Scientist: The target is an archease domain-containing protein from Deferribacter: MEKKFEIVDTTADVGLKVYGKDREEFIKNLLESFYYLCFDKKIENIEDIADKKGYLIEDFDVFVYELLKDLIFYLYAKRVIFRLVELVNSKAVFSLFKSNEDIEIEIKAITKHNFYVLEKDNLIEGNFIFDV

The starting nanobody, numbered sequentially along its chain, is: QVQLQESGGGLVQAGGSLRLSCVASGRGANLNVAVWFRQAPGKERKFVAAIYRDRTDYAESVKGRFTISRDNAKNTVHLQMNSLKPEDTAVYYCHSYDIREKQDYWGKGTQVTVSS

Colleague: Every structure and outcome here is a computed prediction, with nothing measured in a lab.

Scientist: Is the R53Y variant, in CDR2, predicted to be the better binder?

Colleague: No, predicted comparable, so the starting design remains the incumbent. Binder Arg53 rests against target Lys108. Tyrosine keeps that contact and hydrogen-bonds to target Glu106, but binder Tyr52 loses contact with target Ala77, perhaps offsetting the gain.

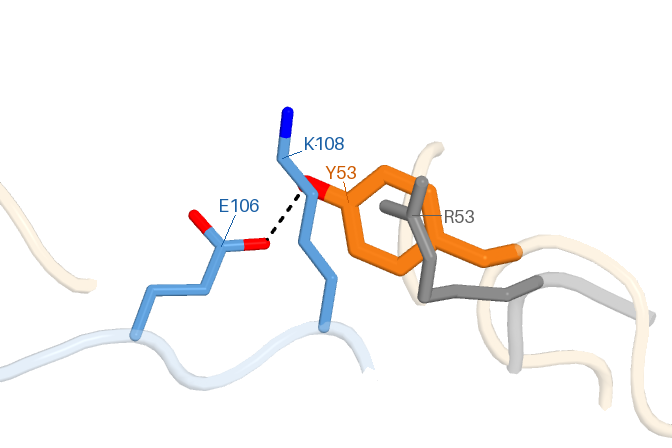
R53Y beside target Glu106 and Lys108, with the old side chain gray, the new one orange and target residues blue. The close-ups each come from a single predicted structure, whose polar contacts are dashed; the description keeps to bonds found in a majority of the models.

Scientist: Would ordering R53W/D57W give me a better binder?

Colleague: No, a far worse one is predicted, with no reliable placement on the target. Binder Asp57, in CDR2, lies against target Phe73 and forms a salt bridge with target Lys78. Tryptophan cannot supply that charge, though either bulky replacement could be responsible.

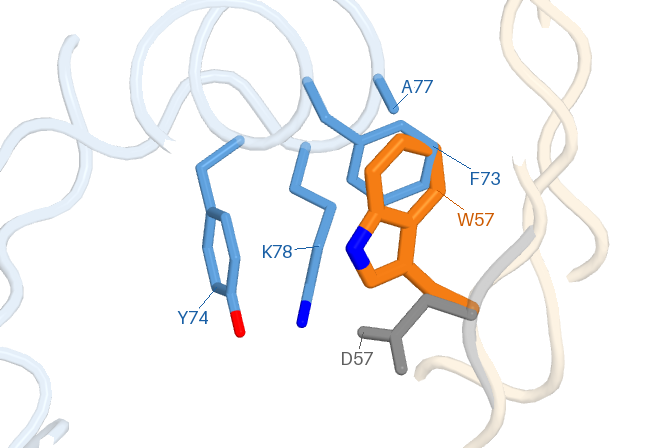
D57W laid onto the earlier design's pose, with target Phe73, Tyr74, Ala77 and Lys78.

Scientist: Would V35Y/Y97Q be worth keeping?

Colleague: No, predicted binding declines sharply, and the pose becomes uncertain. Binder Val35 in CDR1 only grazes target Ala77, while Tyr97 in CDR3 lies against target Arg79. Crowding at the first site or losing the ring at the second might explain it.

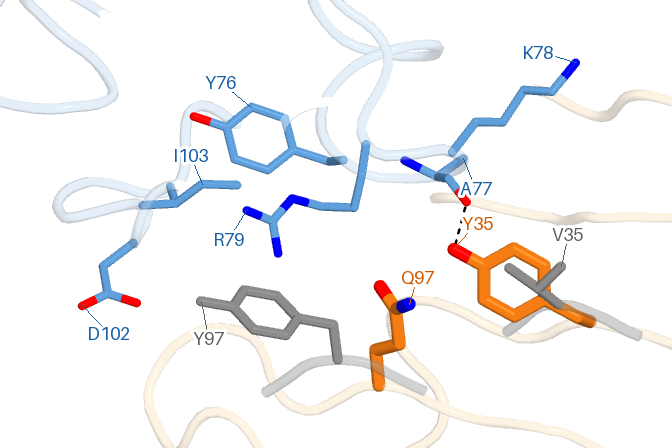
V35Y/Y97Q with nearby target residues, including Ala77, Arg79 and Ile103.

Scientist: Does R53E/R55Y/T56M/I99R improve binding, or is it a liability?

Colleague: It's a large predicted liability, yielding no trustworthy complex. It removes binder Arg55's salt bridge to target Asp70 and puts a charge where CDR3's Ile99 meets target Tyr76, Ile103 and Glu106. Both seem costly, but the four substitutions cannot be separated.

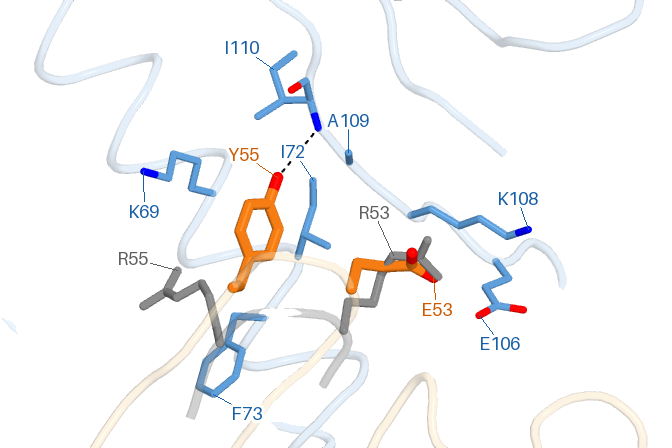
R55Y and R53E with target residues including Lys69, Phe73, Glu106 and Lys108.

Scientist: Is V33S/R53Y/T56S/I99V predicted to be the better binder?

Colleague: Yes, predicted better, and it becomes the incumbent. In CDR1, Ser33 trades valine's contact with target Ala77 for a hydrogen bond to the backbone of target Tyr76. Binder Val99 keeps isoleucine's partners with a smaller side chain. Binder Tyr53 and Ser56 preserve their predecessors' contacts, while Tyr52 loses target Ala77. The new hydrogen bond may help, but no substitution earns individual credit.

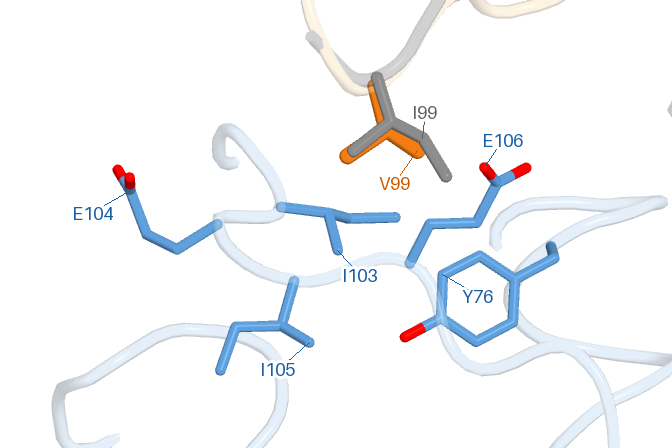
I99V among target Tyr76, Ile103 and Glu106.

Scientist: Would adding I51V/S56P give me a better binder than I have now?

Colleague: No, an equivalent one is expected, so neither is kept. Both CDR2 positions only brush target Phe73, before and after, which may explain their tolerance.

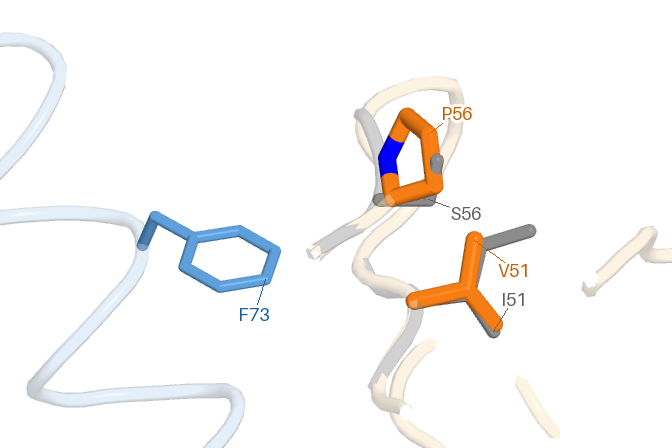
I51V/S56P beside target Phe73.

Scientist: If K102P were adopted, would it be worth keeping?

Colleague: No, modelled binding declines. Binder Lys102 in CDR3 touches target Asp102 and forms a salt bridge with target Glu104. Proline keeps the first contact but loses the bridge, suggesting that this acidic loop favors a positive partner.

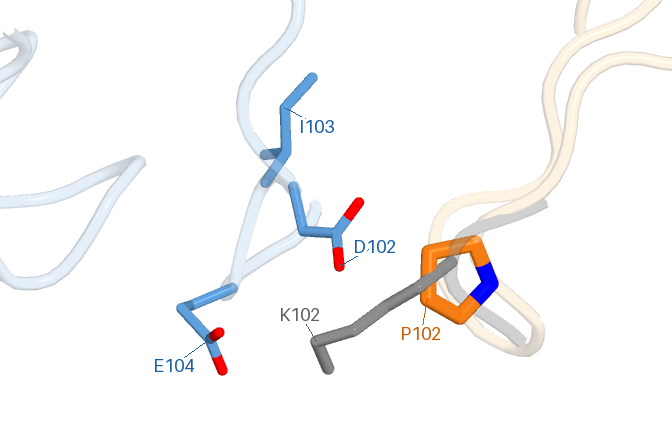
K102P with target Asp102, Ile103 and Glu104.

Scientist: Does D54E improve binding, or is it a liability?

Colleague: Neither; it's predicted neutral, and the incumbent stands. This CDR2 position has no consistent target contact with either acid, so the extra length apparently reaches nothing useful.

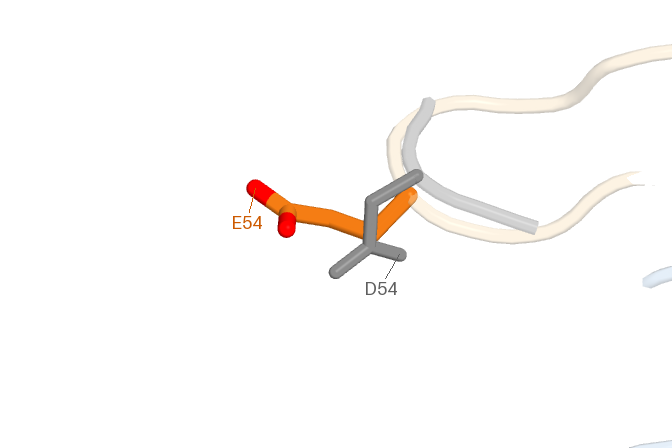
D54E, with no target residue close enough to be drawn.

Scientist: Is the S33F variant predicted to bind better?

Colleague: No, predicted far worse. Phenylalanine lacks the hydroxyl that bonds to target Tyr76's backbone and only skims that residue. Binder Tyr97 also loses a hydrogen bond to the backbone of target Ile103. Since both valine and serine are accommodated, the ring is probably too large here.

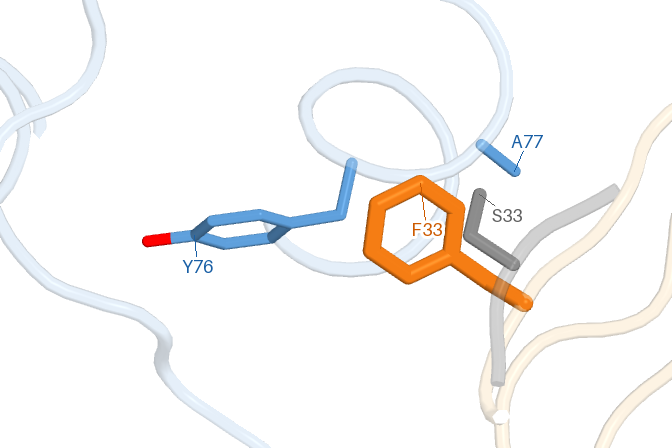
S33F beside target Tyr76 and Ala77.

Scientist: Would ordering L31I/S56G give me a better binder?

Colleague: Yes, a better one is predicted, and both substitutions join the incumbent. Binder position 31 in CDR1 still makes no lasting contact, and Gly56 just grazes target Phe73, as serine does. Elsewhere, binder Ala50 gains contact with target Lys78, while binder Ser33 loses its hydrogen bond. These contacts don't clearly explain the improvement.

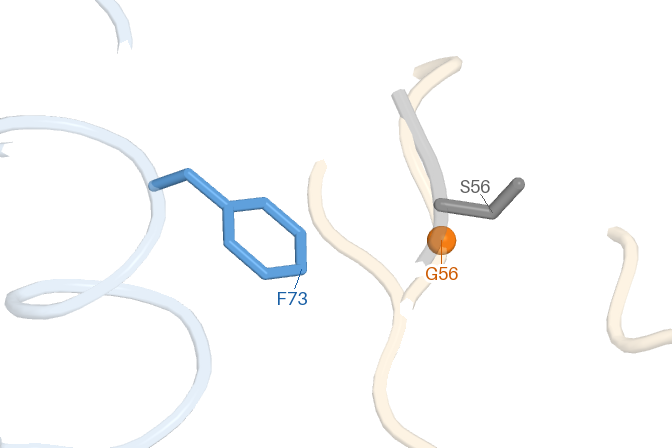
S56G beside target Phe73.

Scientist: Would Y52P/Y53D be worth adopting?

Colleague: No, predicted binding falls steeply, and no dependable pose emerges. In the incumbent, Tyr52 in CDR2 nestles among target Ile72, Phe73, Tyr76, Ala77 and Lys108, and hydrogen-bonds to target Ile107's backbone. Proline offers neither the aromatic surface nor the hydroxyl. That loss plausibly matters, although Y53D also removes a ring from against target Lys108.

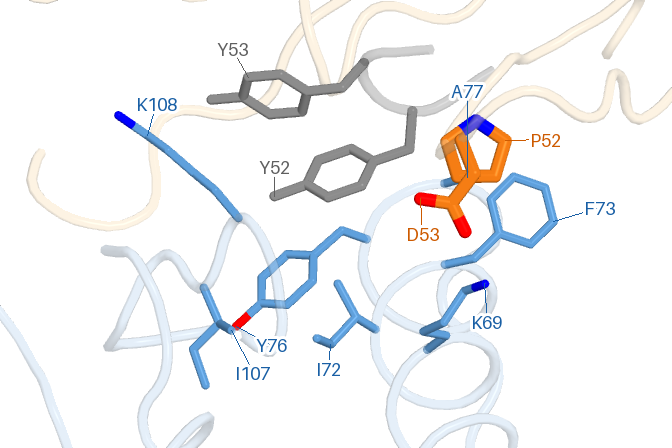
Y52P/Y53D with target residues including Phe73, Tyr76, Ile107 and Lys108.

Scientist: Is Y53S an improvement or a liability?

Colleague: It's a predicted liability. Serine loses the contact with target Lys108, presumably because it is too short. Binder Tyr52 gains contact with target Glu106, but that apparently fails to compensate.

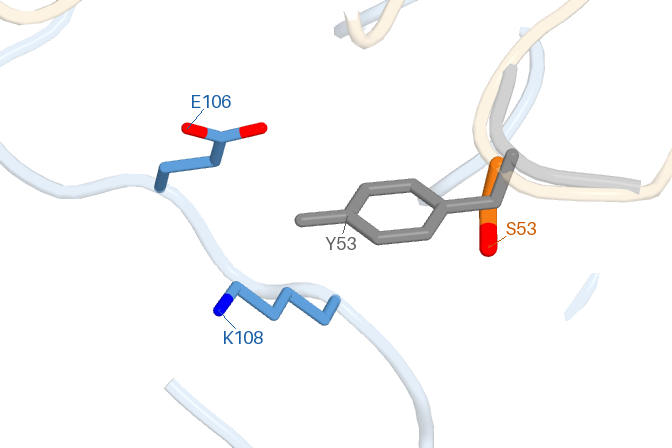
Y53S with target Glu106 and Lys108.

Scientist: Is Y53L predicted to be the better binder?

Colleague: Yes, predicted better, making it the incumbent. Leucine stays against target Lys108, binder Ser33 regains its bond to target Tyr76's backbone, and binder Tyr52 settles against target Glu106. Arginine, tyrosine and leucine all reach the lysine; leucine may suit its hydrocarbon stem while letting the neighbors sit better.

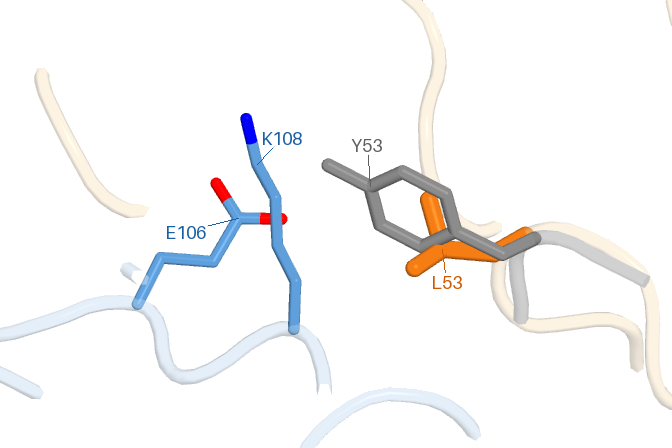
Y53L with target Glu106 and Lys108.

Scientist: Would ordering I51S/L53P give me a better binder?

Colleague: No, a much worse one is expected. Neither new residue holds a target contact. Binder Tyr52 loses its packing with target Ala77 and Glu106, though binder Asn32 and Val99 gain contacts with target Glu106 and Ile105, respectively. Proline may distort CDR2, or serine may weaken the loop's hydrophobic support.

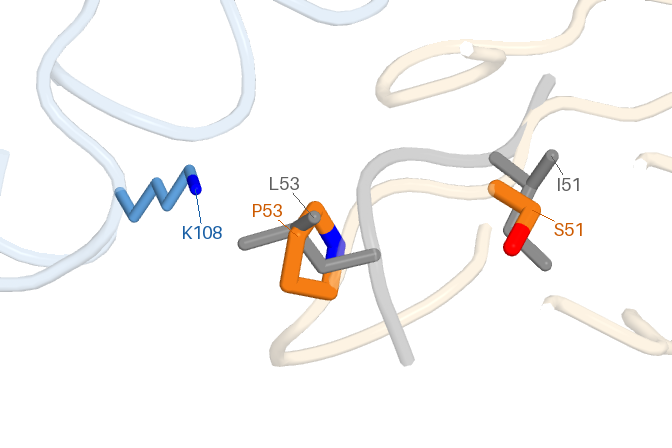
I51S/L53P with target Lys108.

Scientist: If N32D/Y52T/D57G/D104W were adopted, would it be worth keeping?

Colleague: No, computed binding declines greatly, leaving the binder's placement unresolved. The binder loses Tyr52's ring and the salt bridges from Asp57 and Asp104 to target Lys78 and Arg79. Binder Asn32, which hydrogen-bonds to target Glu106, becomes an acid that could repel it. Any of these might contribute.

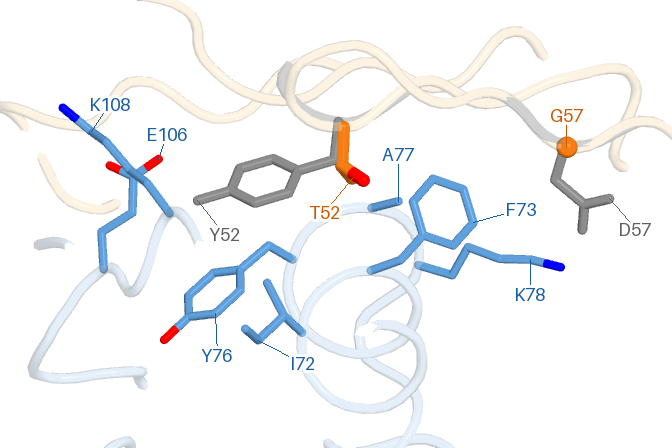
Y52T and D57G laid onto the earlier design's pose, with target residues including Phe73, Tyr76, Lys78 and Glu106.

Scientist: Which design comes out best overall?

Colleague: The one carrying L31I/V33S/R53L/T56G/I99V, predicted to bind far better than the start, with a confidently modelled interface: QVQLQESGGGLVQAGGSLRLSCVASGRGANINSAVWFRQAPGKERKFVAAIYLDRGDYAESVKGRFTISRDNAKNTVHLQMNSLKPEDTAVYYCHSYDVREKQDYWGKGTQVTVSS

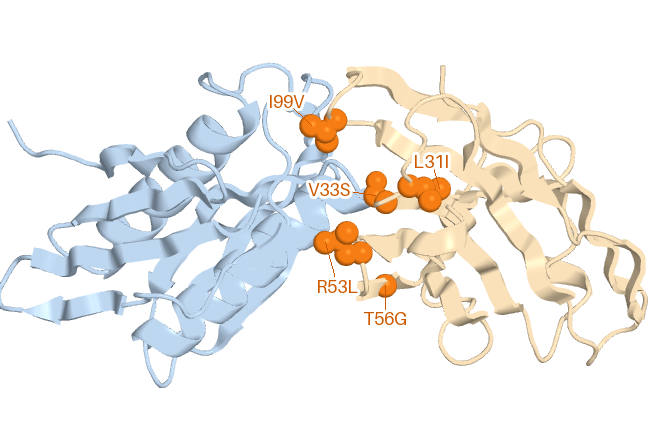
The whole final complex, with the target pale blue, the binder pale orange and side chains that differ from the start as orange spheres.

Scientist: What does this target want from a binder?

Colleague: The predictions favor a central aromatic residue, binder Tyr52, lying across the target helix around Phe73 and Tyr76 and hydrogen-bonding to target Glu106 and the Ile107 backbone. Around it, they favor moderate hydrophobic side chains: binder Leu53 against target Lys108, and Val99 against target Tyr76 and Ile103. Binder Tyr97 covers target Arg79 and Ile103, while framework Phe47 and CDR2's Ala50 meet target Lys78. In CDR1, small polar Asn32 and Ser33 add hydrogen bonds.

The favored design also matches charges, pairing binder Arg55, Asp57, Lys102 and Asp104 with target Asp70, Lys78, Glu104 and Arg79, respectively. Only the Lys102 pairing is probed by a lone substitution.

The predictions argue against a bulky ring at binder position 33, a side chain too short to reach from 53, and proline in place of Lys102. They also disfavor removing Tyr52 or the other salt bridges, though that evidence comes only from combined substitutions.